# Mutating a minibinder against dTDP-glucose 4,6-dehydratase

The starting design is a 64-residue helical minibinder that rests two helices on a mostly helical surface of dTDP-glucose 4,6-dehydratase from Lactobacillales. All structures and binding outcomes here are predictions, and none has been measured.

Target sequence: MTDYKNILVTGGAGFIGANFVRYIVEEHPDVFVTVLDKLTYAGNKENLAGLPEDRVKLVVGDIADAPLVDQLVAETDAVIHYAAESHNDNSLKDPSPFVQTNIIGTYTLIEAARKYNKRFHHVSTDEVYGDLPLREDLPGHGEGAGEKFTPESQYRPSSPYSSTKAGSDLLVRAWVRSFGLQATISNTSNNYGRYRHIEKFIPRQVTNILSGI

Starting binder: DAFELLFILIVLMQNADDDDEDDIERLFEIIDELEEEVKNNDDYEQIRRIVKVLRQEVEYRRNR

The predicted pose of the binder on its target:
Amino acid sequence: MTDYKNILVTGGAGFIGANFVRYIVEEHPDVFVTVLDKLTYAGNKENLAGLPEDRVKLVVGDIADAPLVDQLVAETDAVIHYAAESHNDNSLKDPSPFVQTNIIGTYTLIEAARKYNKRFHHVSTDEVYGDLPLREDLPGHGEGAGEKFTPESQYRPSSPYSSTKAGSDLLVRAWVRSFGLQATISNTSNNYGRYRHIEKFIPRQVTNILSGI
Amino acid sequence: DAFELLFILIVLMQNADDDDEDDIERLFEIIDELEEEVKNNDDYEQIRRIVKVLRQEVEYRRNR
Repeated sequence: MTDYKNILVTGGAGFIGANFVRYIVEEHPDVFVTVLDKLTYAGNKENLAGLPEDRVKLVVGDIADAPLVDQLVAETDAVIHYAAESHNDNSLKDPSPFVQTNIIGTYTLIEAARKYNKRFHHVSTDEVYGDLPLREDLPGHGEGAGEKFTPESQYRPSSPYSSTKAGSDLLVRAWVRSFGLQATISNTSNNYGRYRHIEKFIPRQVTNILSGI
Repeated sequence: DAFELLFILIVLMQNADDDDEDDIERLFEIIDELEEEVKNNDDYEQIRRIVKVLRQEVEYRRNR
């Protein structure tokens, strides 16, 4: 019997996260999706257009908002974390905004998941952002400029952005070690070159959660 | 400031050689500085909790 009827998808109004939400709506009819998205650079509520309101709810908010996150995680069965957004500001010289978004935001989610004993899946942004826009348009991997269609792949990332993205992974692993957080991490860099469609990037761990395994 | 120290700690933890005592000592130095920076400051409660767990992680890496 599946125990995962409600999932929280952070970053689910971004291009890639919204495709995951659409996949769940199409392939897992008993699952309700709450999307938490700040709707800044990558997030756009139009990416969720046409999805039925009895299947998907959008909550506009920040993953670093501890009271909001605490409530949402308590109400859900599992957390799928896509919200590793970059700030696409021309003048970013200060690591503080990247620390706040990528590190504090991830901390807030995993601490709530620990507190309520919820399953947590961390999605690697490098693989997710690098392949999805082009796989439907090209006959082979790497033949086009697919990375140029995602904001993160076209943005020349600074060291603070890349480092805090990797730091999110480090935090999740630390929570697993210290507290036994029930977490999985998509590590798709070794499989990066062969994917053509978004359904190929959905980790087996996520589909196993949704199937009750 | 506290955000800069946390960023530096994150970068150093990703690059440290766990078998190099100088690398490990440097991690604890940054952790000590960060803990002092956020000590008794309610604005940094989240960073205080993060650095506490990261200290435990560095101790684990030193001792494995």

Binder helix 1 lies against target Val99, Ile103 and a stretch from Pro160 to Leu170. Helix 3 runs from target Tyr107 to Trp175 and Phe179, with salt bridges to Glu111 and Arg177. Each mutant is made from the incumbent, the best binder so far, and compared with it.

## 1. F3V/I50M/Y60E

Binder Phe3 packs against target Val99, Ile50 against Tyr107, and Tyr60 against Arg177, with which it also forms a hydrogen bond. Replacing all three brings a large predicted loss. No reliable pose emerges, possibly because removing two aromatic rings costs too much contact surface.

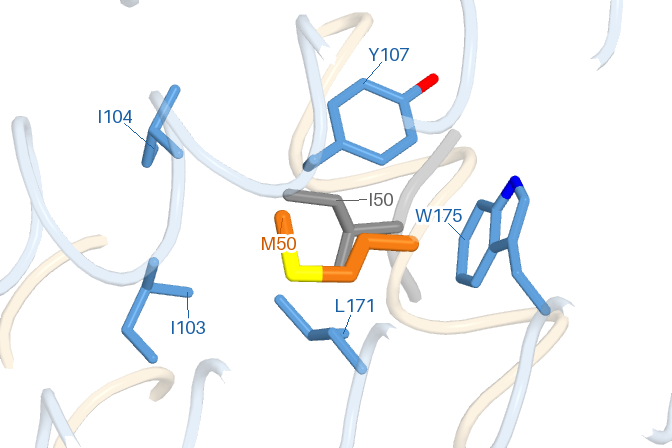
I50M near target Ile103, Tyr107 and Trp175, with the old side chain gray, the new one orange and target residues blue. Here and below, any dashes link polar atoms that lie close in one sampled model; only those that persist from model to model count as bonds in the text.

## 2. F7R/I10K

Binder Phe7 sits among target Val99, Pro160, Ser163 and Thr164, while Ile10 grazes Ser163 and Gly167. Computed binding goes down sharply, and the binder cannot be placed with confidence. Burying two positive charges against this uncharged patch is probably costly.

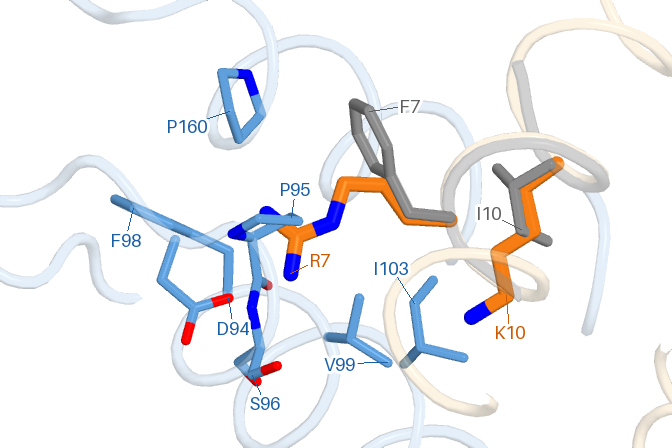
F7R/I10K overlaid on the earlier pose, near target Pro95, Val99, Ile103 and Pro160.

## 3. V53N/L54V

On helix 3, Val53 contacts target Trp175 and Phe179, and Leu54 just reaches Leu170 and Leu171. This mutant comes out far behind in the prediction, with no settled binding mode. A polar amide likely suits the aromatic patch poorly, and valine at 54 may weaken the helix.

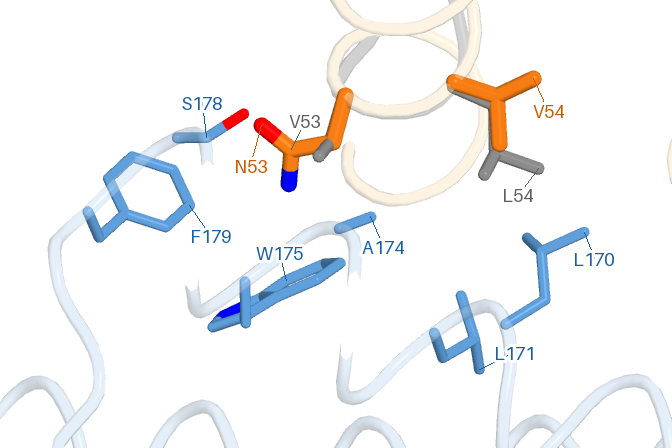
V53N/L54V overlaid on the earlier pose, near target Leu171, Trp175 and Phe179.

## 4. D1E/F3R/Q14F

Binder Asp1 has no steady target contact, Phe3 rests on target Val99, and Gln14 touches Ala166 while hydrogen-bonding to the Ser163 backbone. Predicted binding is about the same, so the incumbent stays.

Glu1 brushes target Ser96, Arg3 keeps Val99 and hydrogen-bonds to Gln100, and Phe14 packs against Leu132, Ala166 and Leu170. Elsewhere, binder Phe7, Leu12 and Ile47 reach target Pro157, Phe149 and Ile104, respectively. The added packing may offset the lost ring and backbone hydrogen bond.

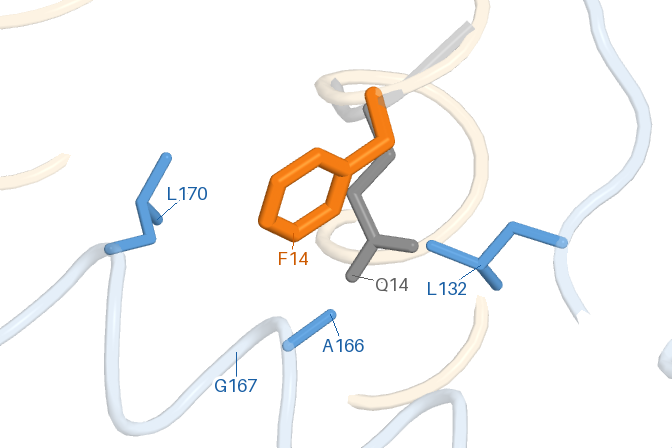
Q14F near target Leu132, Ala166 and Leu170, with the earlier binder overlaid on the new pose.

## 5. L6F/V11P/I50E

Binder Leu6 leans on target Ile103, Val11 skims Ser163, and Ile50 meets Tyr107. The combination is computed to be strongly unfavorable and yields no trustworthy pose. Proline in the middle of helix 1 could break it, and glutamate brings charge to a nonpolar contact.

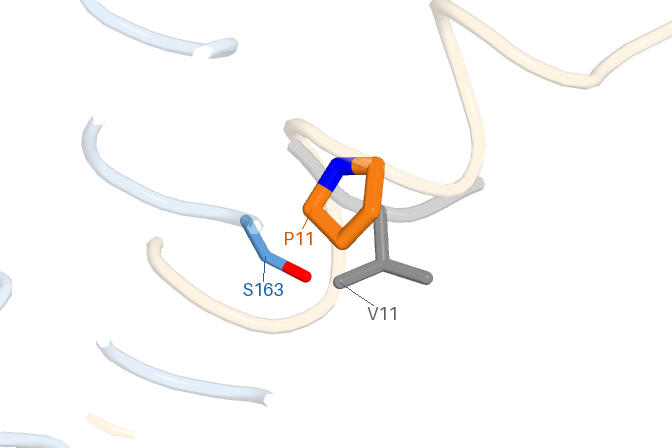
V11P overlaid on the earlier pose, beside target Ser163.

## 6. L6V/F7V/I50F

These mutations alter binder Leu6 at target Ile103, Phe7 between Val99 and Pro160, and Ile50 at Tyr107. Predicted binding is much weaker, and the placement is uncertain. All three replacements are hydrophobic, so shape may be the problem: the valines could leave gaps while phenylalanine crowds its site.

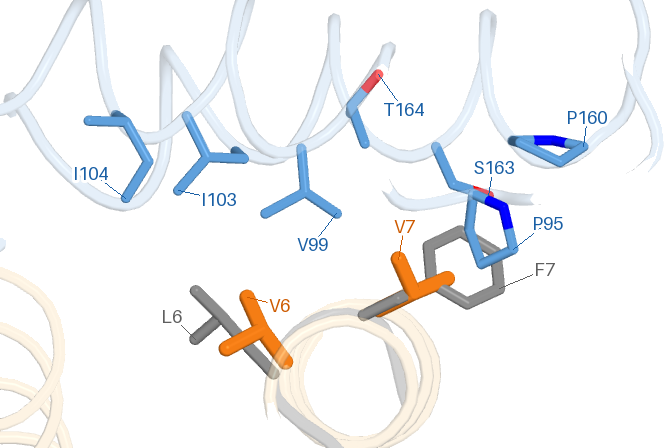
L6V/F7V overlaid on the earlier pose, near target Val99, Ile103 and Pro160.

## 7. F3S/L6Y/V53K

Binder Phe3, Leu6 and Val53 cover target Val99, Ile103 and the Trp175/Phe179 pair, respectively. The result is a large predicted loss with no dependable pose. Each nonpolar contact receives a more polar side chain, which plausibly weakens the grip of both helices.

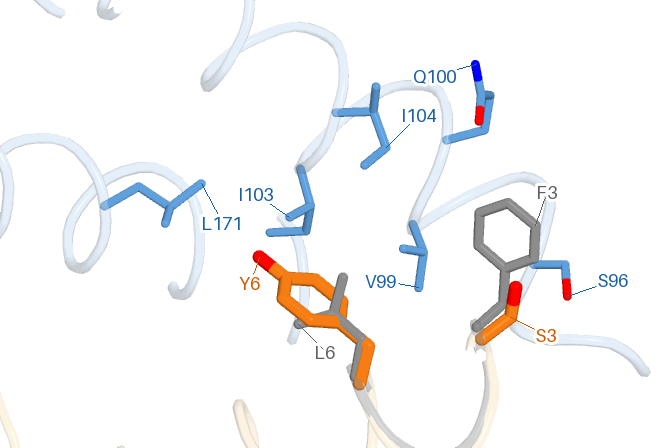
F3S/L6Y overlaid on the earlier pose, near target Val99, Gln100 and Ile103.

## 8. Q46A/V53L/E57S

Along helix 3, Gln46 touches target Tyr107, Val53 meets Trp175 and Phe179, and Glu57 contacts Ala174 and pairs with Arg177. Computed binding drops steeply, leaving the binder's position unresolved. Serine cannot form the salt bridge, and leucine may fit less well than the compact valine.

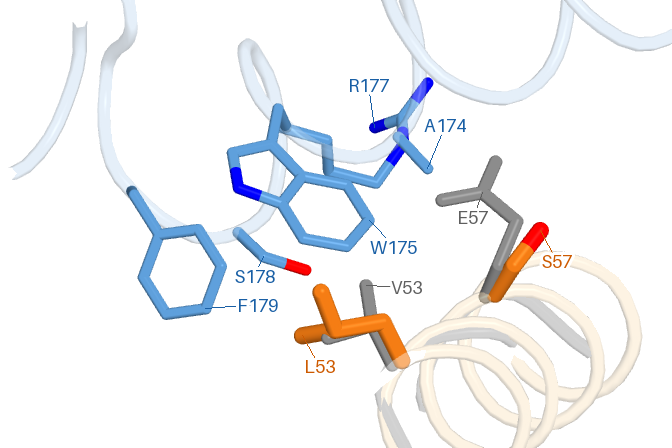
V53L/E57S overlaid on the earlier pose, near target Trp175, Arg177 and Phe179.

## 9. Q14L/Y60W

Binder Gln14 hydrogen-bonds to the backbone of target Ser163 and touches Ala166, while Tyr60 both packs against and hydrogen-bonds to Arg177. The mutant comes out ahead in the prediction and becomes the incumbent.

Leu14 packs against target Ala166 and Leu170, Trp60 stays on Arg177, and binder Gln46 gains contact with Ile104. Both hydrogen bonds disappear, suggesting that nonpolar coverage and a broader ring against arginine more than repay them. Neither mutation is tested alone.

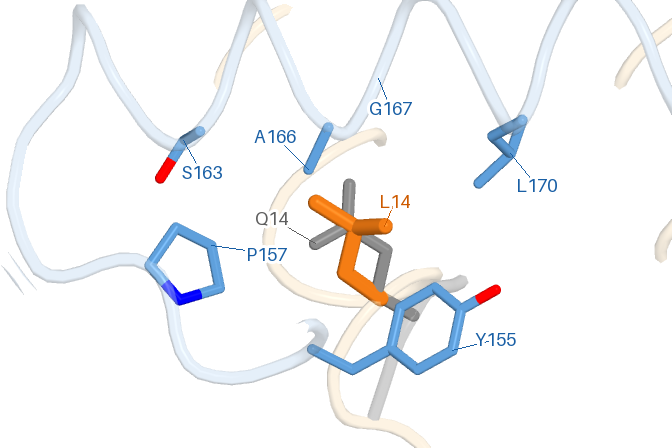
Q14L near target Ser163, Ala166 and Leu170.

## 10. F7I/V53F

In the incumbent, Phe7 contacts target Pro95, Val99, Pro160, Ser163 and Thr164, and Val53 lies against Trp175 and Phe179. Changing both is computed to be highly unfavorable, and no convincing complex forms. Isoleucine may underfill the first site while phenylalanine overfills the second.

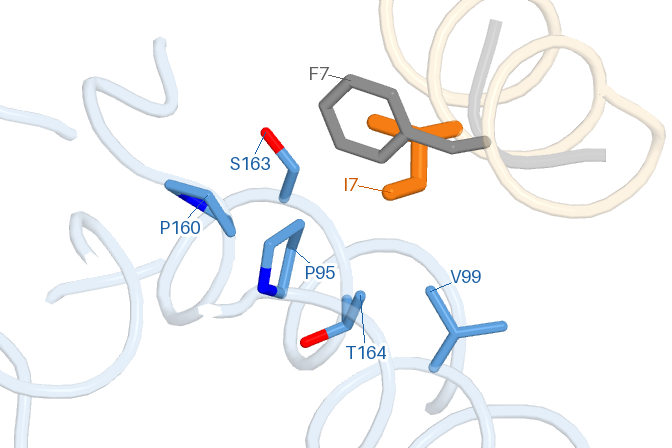
F7I near target Pro95, Val99, Pro160 and Thr164.

## 11. L14G/E57K

Binder Leu14 covers target Ala166 and Leu170, and Glu57 touches Ala174 and forms the salt bridge to Arg177. Predicted binding is far weaker, without a reliable pose. Glycine removes the side chain and tends to loosen helices, while lysine would likely repel the arginine.

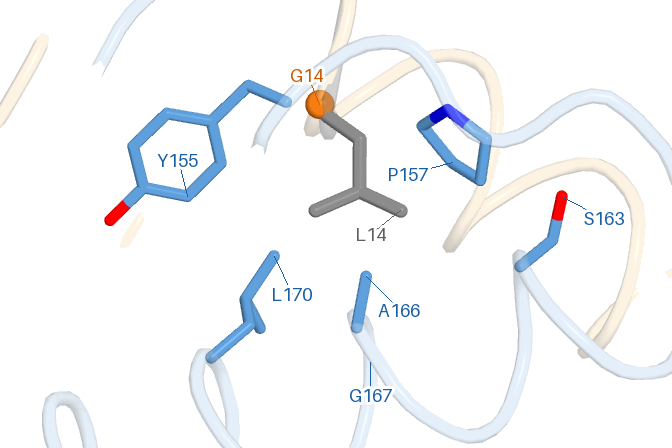
L14G overlaid on the earlier pose, near target Ser163, Ala166 and Leu170.

## 12. D1N/Q46P

Binder Asp1 makes no lasting target contact, whereas Gln46 packs against target Ile104 and Tyr107. The pair gives a large predicted gain and is carried forward.

Asn1 likewise has no steady partner, and Pro46 touches the same residues as the glutamine, so the contacts do not explain the gain. Proline may steady the start of helix 3 and offer a less polar surface, but the charge removed at position 1 could also matter.

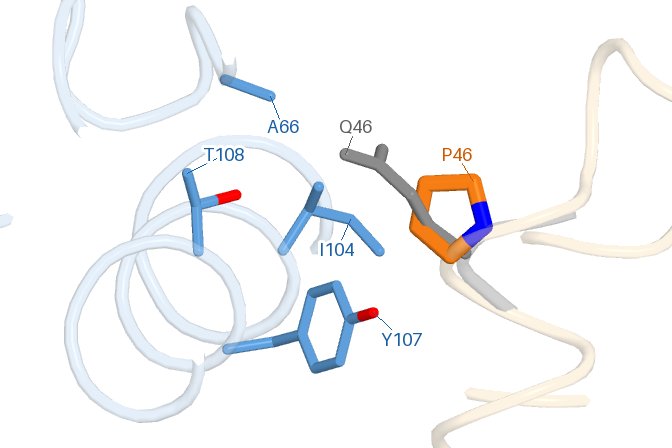
Q46P near target Ile104, Tyr107 and Thr108.

## 13. F3Y/E57R

Binder Phe3 now contacts target Ser96, Val99 and Gln100, while Glu57 packs against Ala174 and Arg177 and pairs with the latter's charge. Computed binding goes down by a wide margin.

Tyr3 keeps target Ser96 and Val99 and hydrogen-bonds to Gln100. Arg57 forms a salt bridge with Glu136 and packs against Arg173 and Ala174. Binder Leu54 gains Leu171, and Leu14 loses a contact with Ser163. The likeliest cost is trading the Arg177 salt bridge for a positive charge among target arginines, although Tyr3 may contribute.

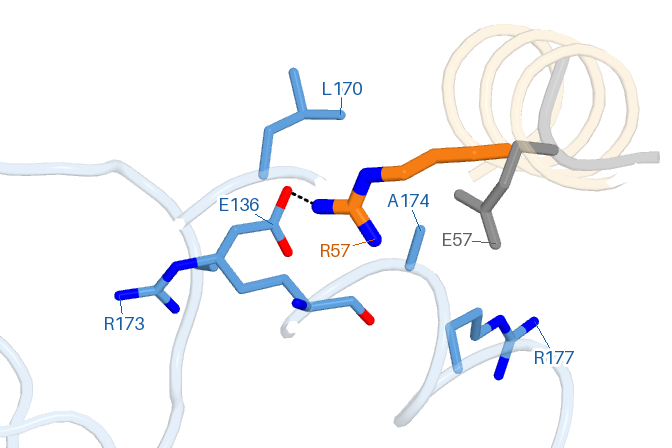
E57R near target Glu136, Arg173, Ala174 and Arg177.

## 14. F7Y/L12A/R49N

Binder Phe7 occupies the site lined by target Pro95, Val99, Pro160, Ser163 and Thr164, and Leu12 has no steady target contact. Arg49 packs against target Tyr107 and pairs with Glu111, but lies close to the positive Arg114. Predicted binding is stronger, making this mutant the incumbent.

Tyr7 preserves the ring's contacts, and Ala12 remains free of the target. Asn49 packs against and hydrogen-bonds to Tyr107, giving up the salt bridge. Relief of repulsion from Arg114 may help, but no single mutation can be credited.

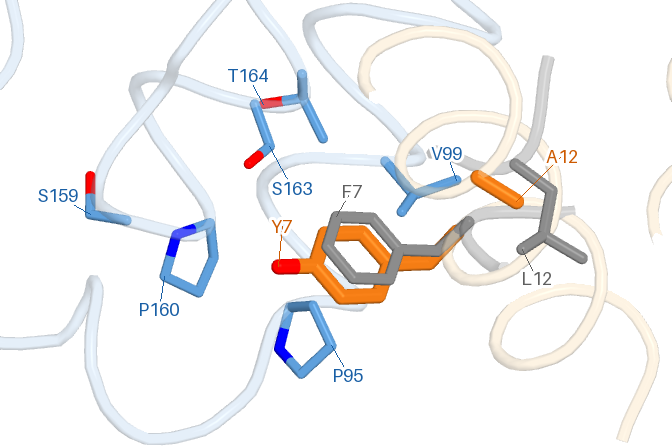
F7Y/L12A with target Pro95, Val99, Pro160 and Ser163.

## 15. D18G/I50N/L54F

Binder Asp18 lies in a loop with no regular target partner, Ile50 rests on target Tyr107, and Leu54 lightly touches Leu170 and Leu171. The mutant falls well behind in the prediction and has no clear pose. Asparagine probably sacrifices nonpolar packing, and the ring at 54 may not fit.

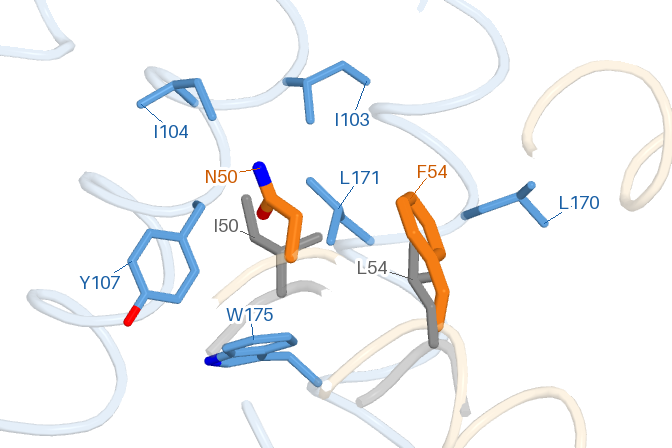
I50N/L54F overlaid on the earlier pose, near target Tyr107, Leu170 and Leu171.

## 16. L6D/Y7A

Binder Leu6 packs against target Val99 and Ile103, next to Tyr7 in the site between Pro95 and Thr164. A large predicted loss follows, with no credible placement. Alanine would leave the ring's site mostly empty, and aspartate would put a charge against hydrophobic side chains.

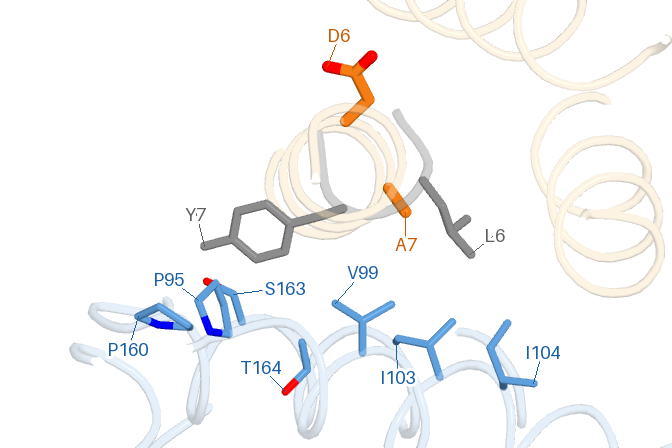
L6D/Y7A overlaid on the earlier pose, near target Val99, Ile103 and Pro160.

## 17. N15Q/I50W

Binder Asn15 only grazes target Tyr155, and Ile50 packs against Tyr107. These mutations are computed to be very unfavorable, and the pose is uncertain. Since the change at 15 is conservative and peripheral, the bulk of tryptophan is the more likely cause.

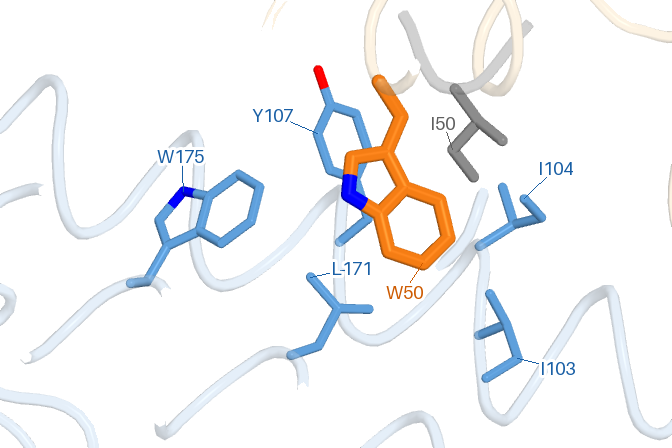
I50W near target Ile103, Tyr107, Leu171 and Trp175.

## The best design and what the target favors

Mutant 14 is the best overall, carrying D1N/F7Y/L12A/Q14L/Q46P/R49N/Y60W. Its interface is modelled with confidence, and its predicted binding is much stronger than that of the starting design.

Final binder: NAFELLYILIVAMLNADDDDEDDIERLFEIIDELEEEVKNNDDYEPIRNIVKVLRQEVEWRRNR

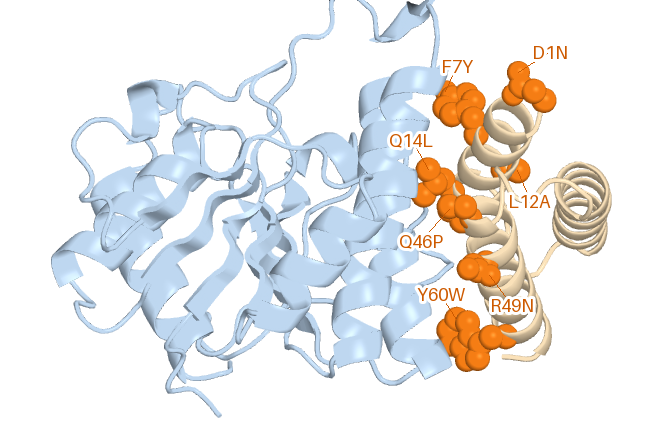
The final complex, with the target pale blue, the binder pale orange and side chains that differ from the start as orange spheres.

On helix 1, the predictions favor an aromatic ring at binder position 7, tyrosine or phenylalanine, filling the site around target Val99 and Pro160. Nonpolar residues surround it: Phe3 on target Val99 and Gln100, Leu6 and Ile10 on Ile103, and Met13 and Leu14 on Leu170. Position 3 appears to have some latitude, since arginine there is part of a neutral mutant.

On helix 3, they favor Pro46 against target Ile104 and Tyr107, a neutral hydrogen-bonding Asn49, and compact branched side chains, Ile50 on Tyr107 and Val53 on Trp175 and Phe179. Target Arg177 is best met by the acidic Glu57 and the aromatic Trp60, while binder Gln56 hydrogen-bonds to Ser178.

The predictions argue against charge in the nonpolar core, a small residue at 7, a positive residue at 57, and proline or glycine within helix 1. Every mutant that replaces Leu6, Ile50 or Val53 suffers a large predicted loss, even with a hydrophobic substitute, so shape seems to matter as well as polarity. Because each mutant combines mutations, these preferences for individual positions remain inferences.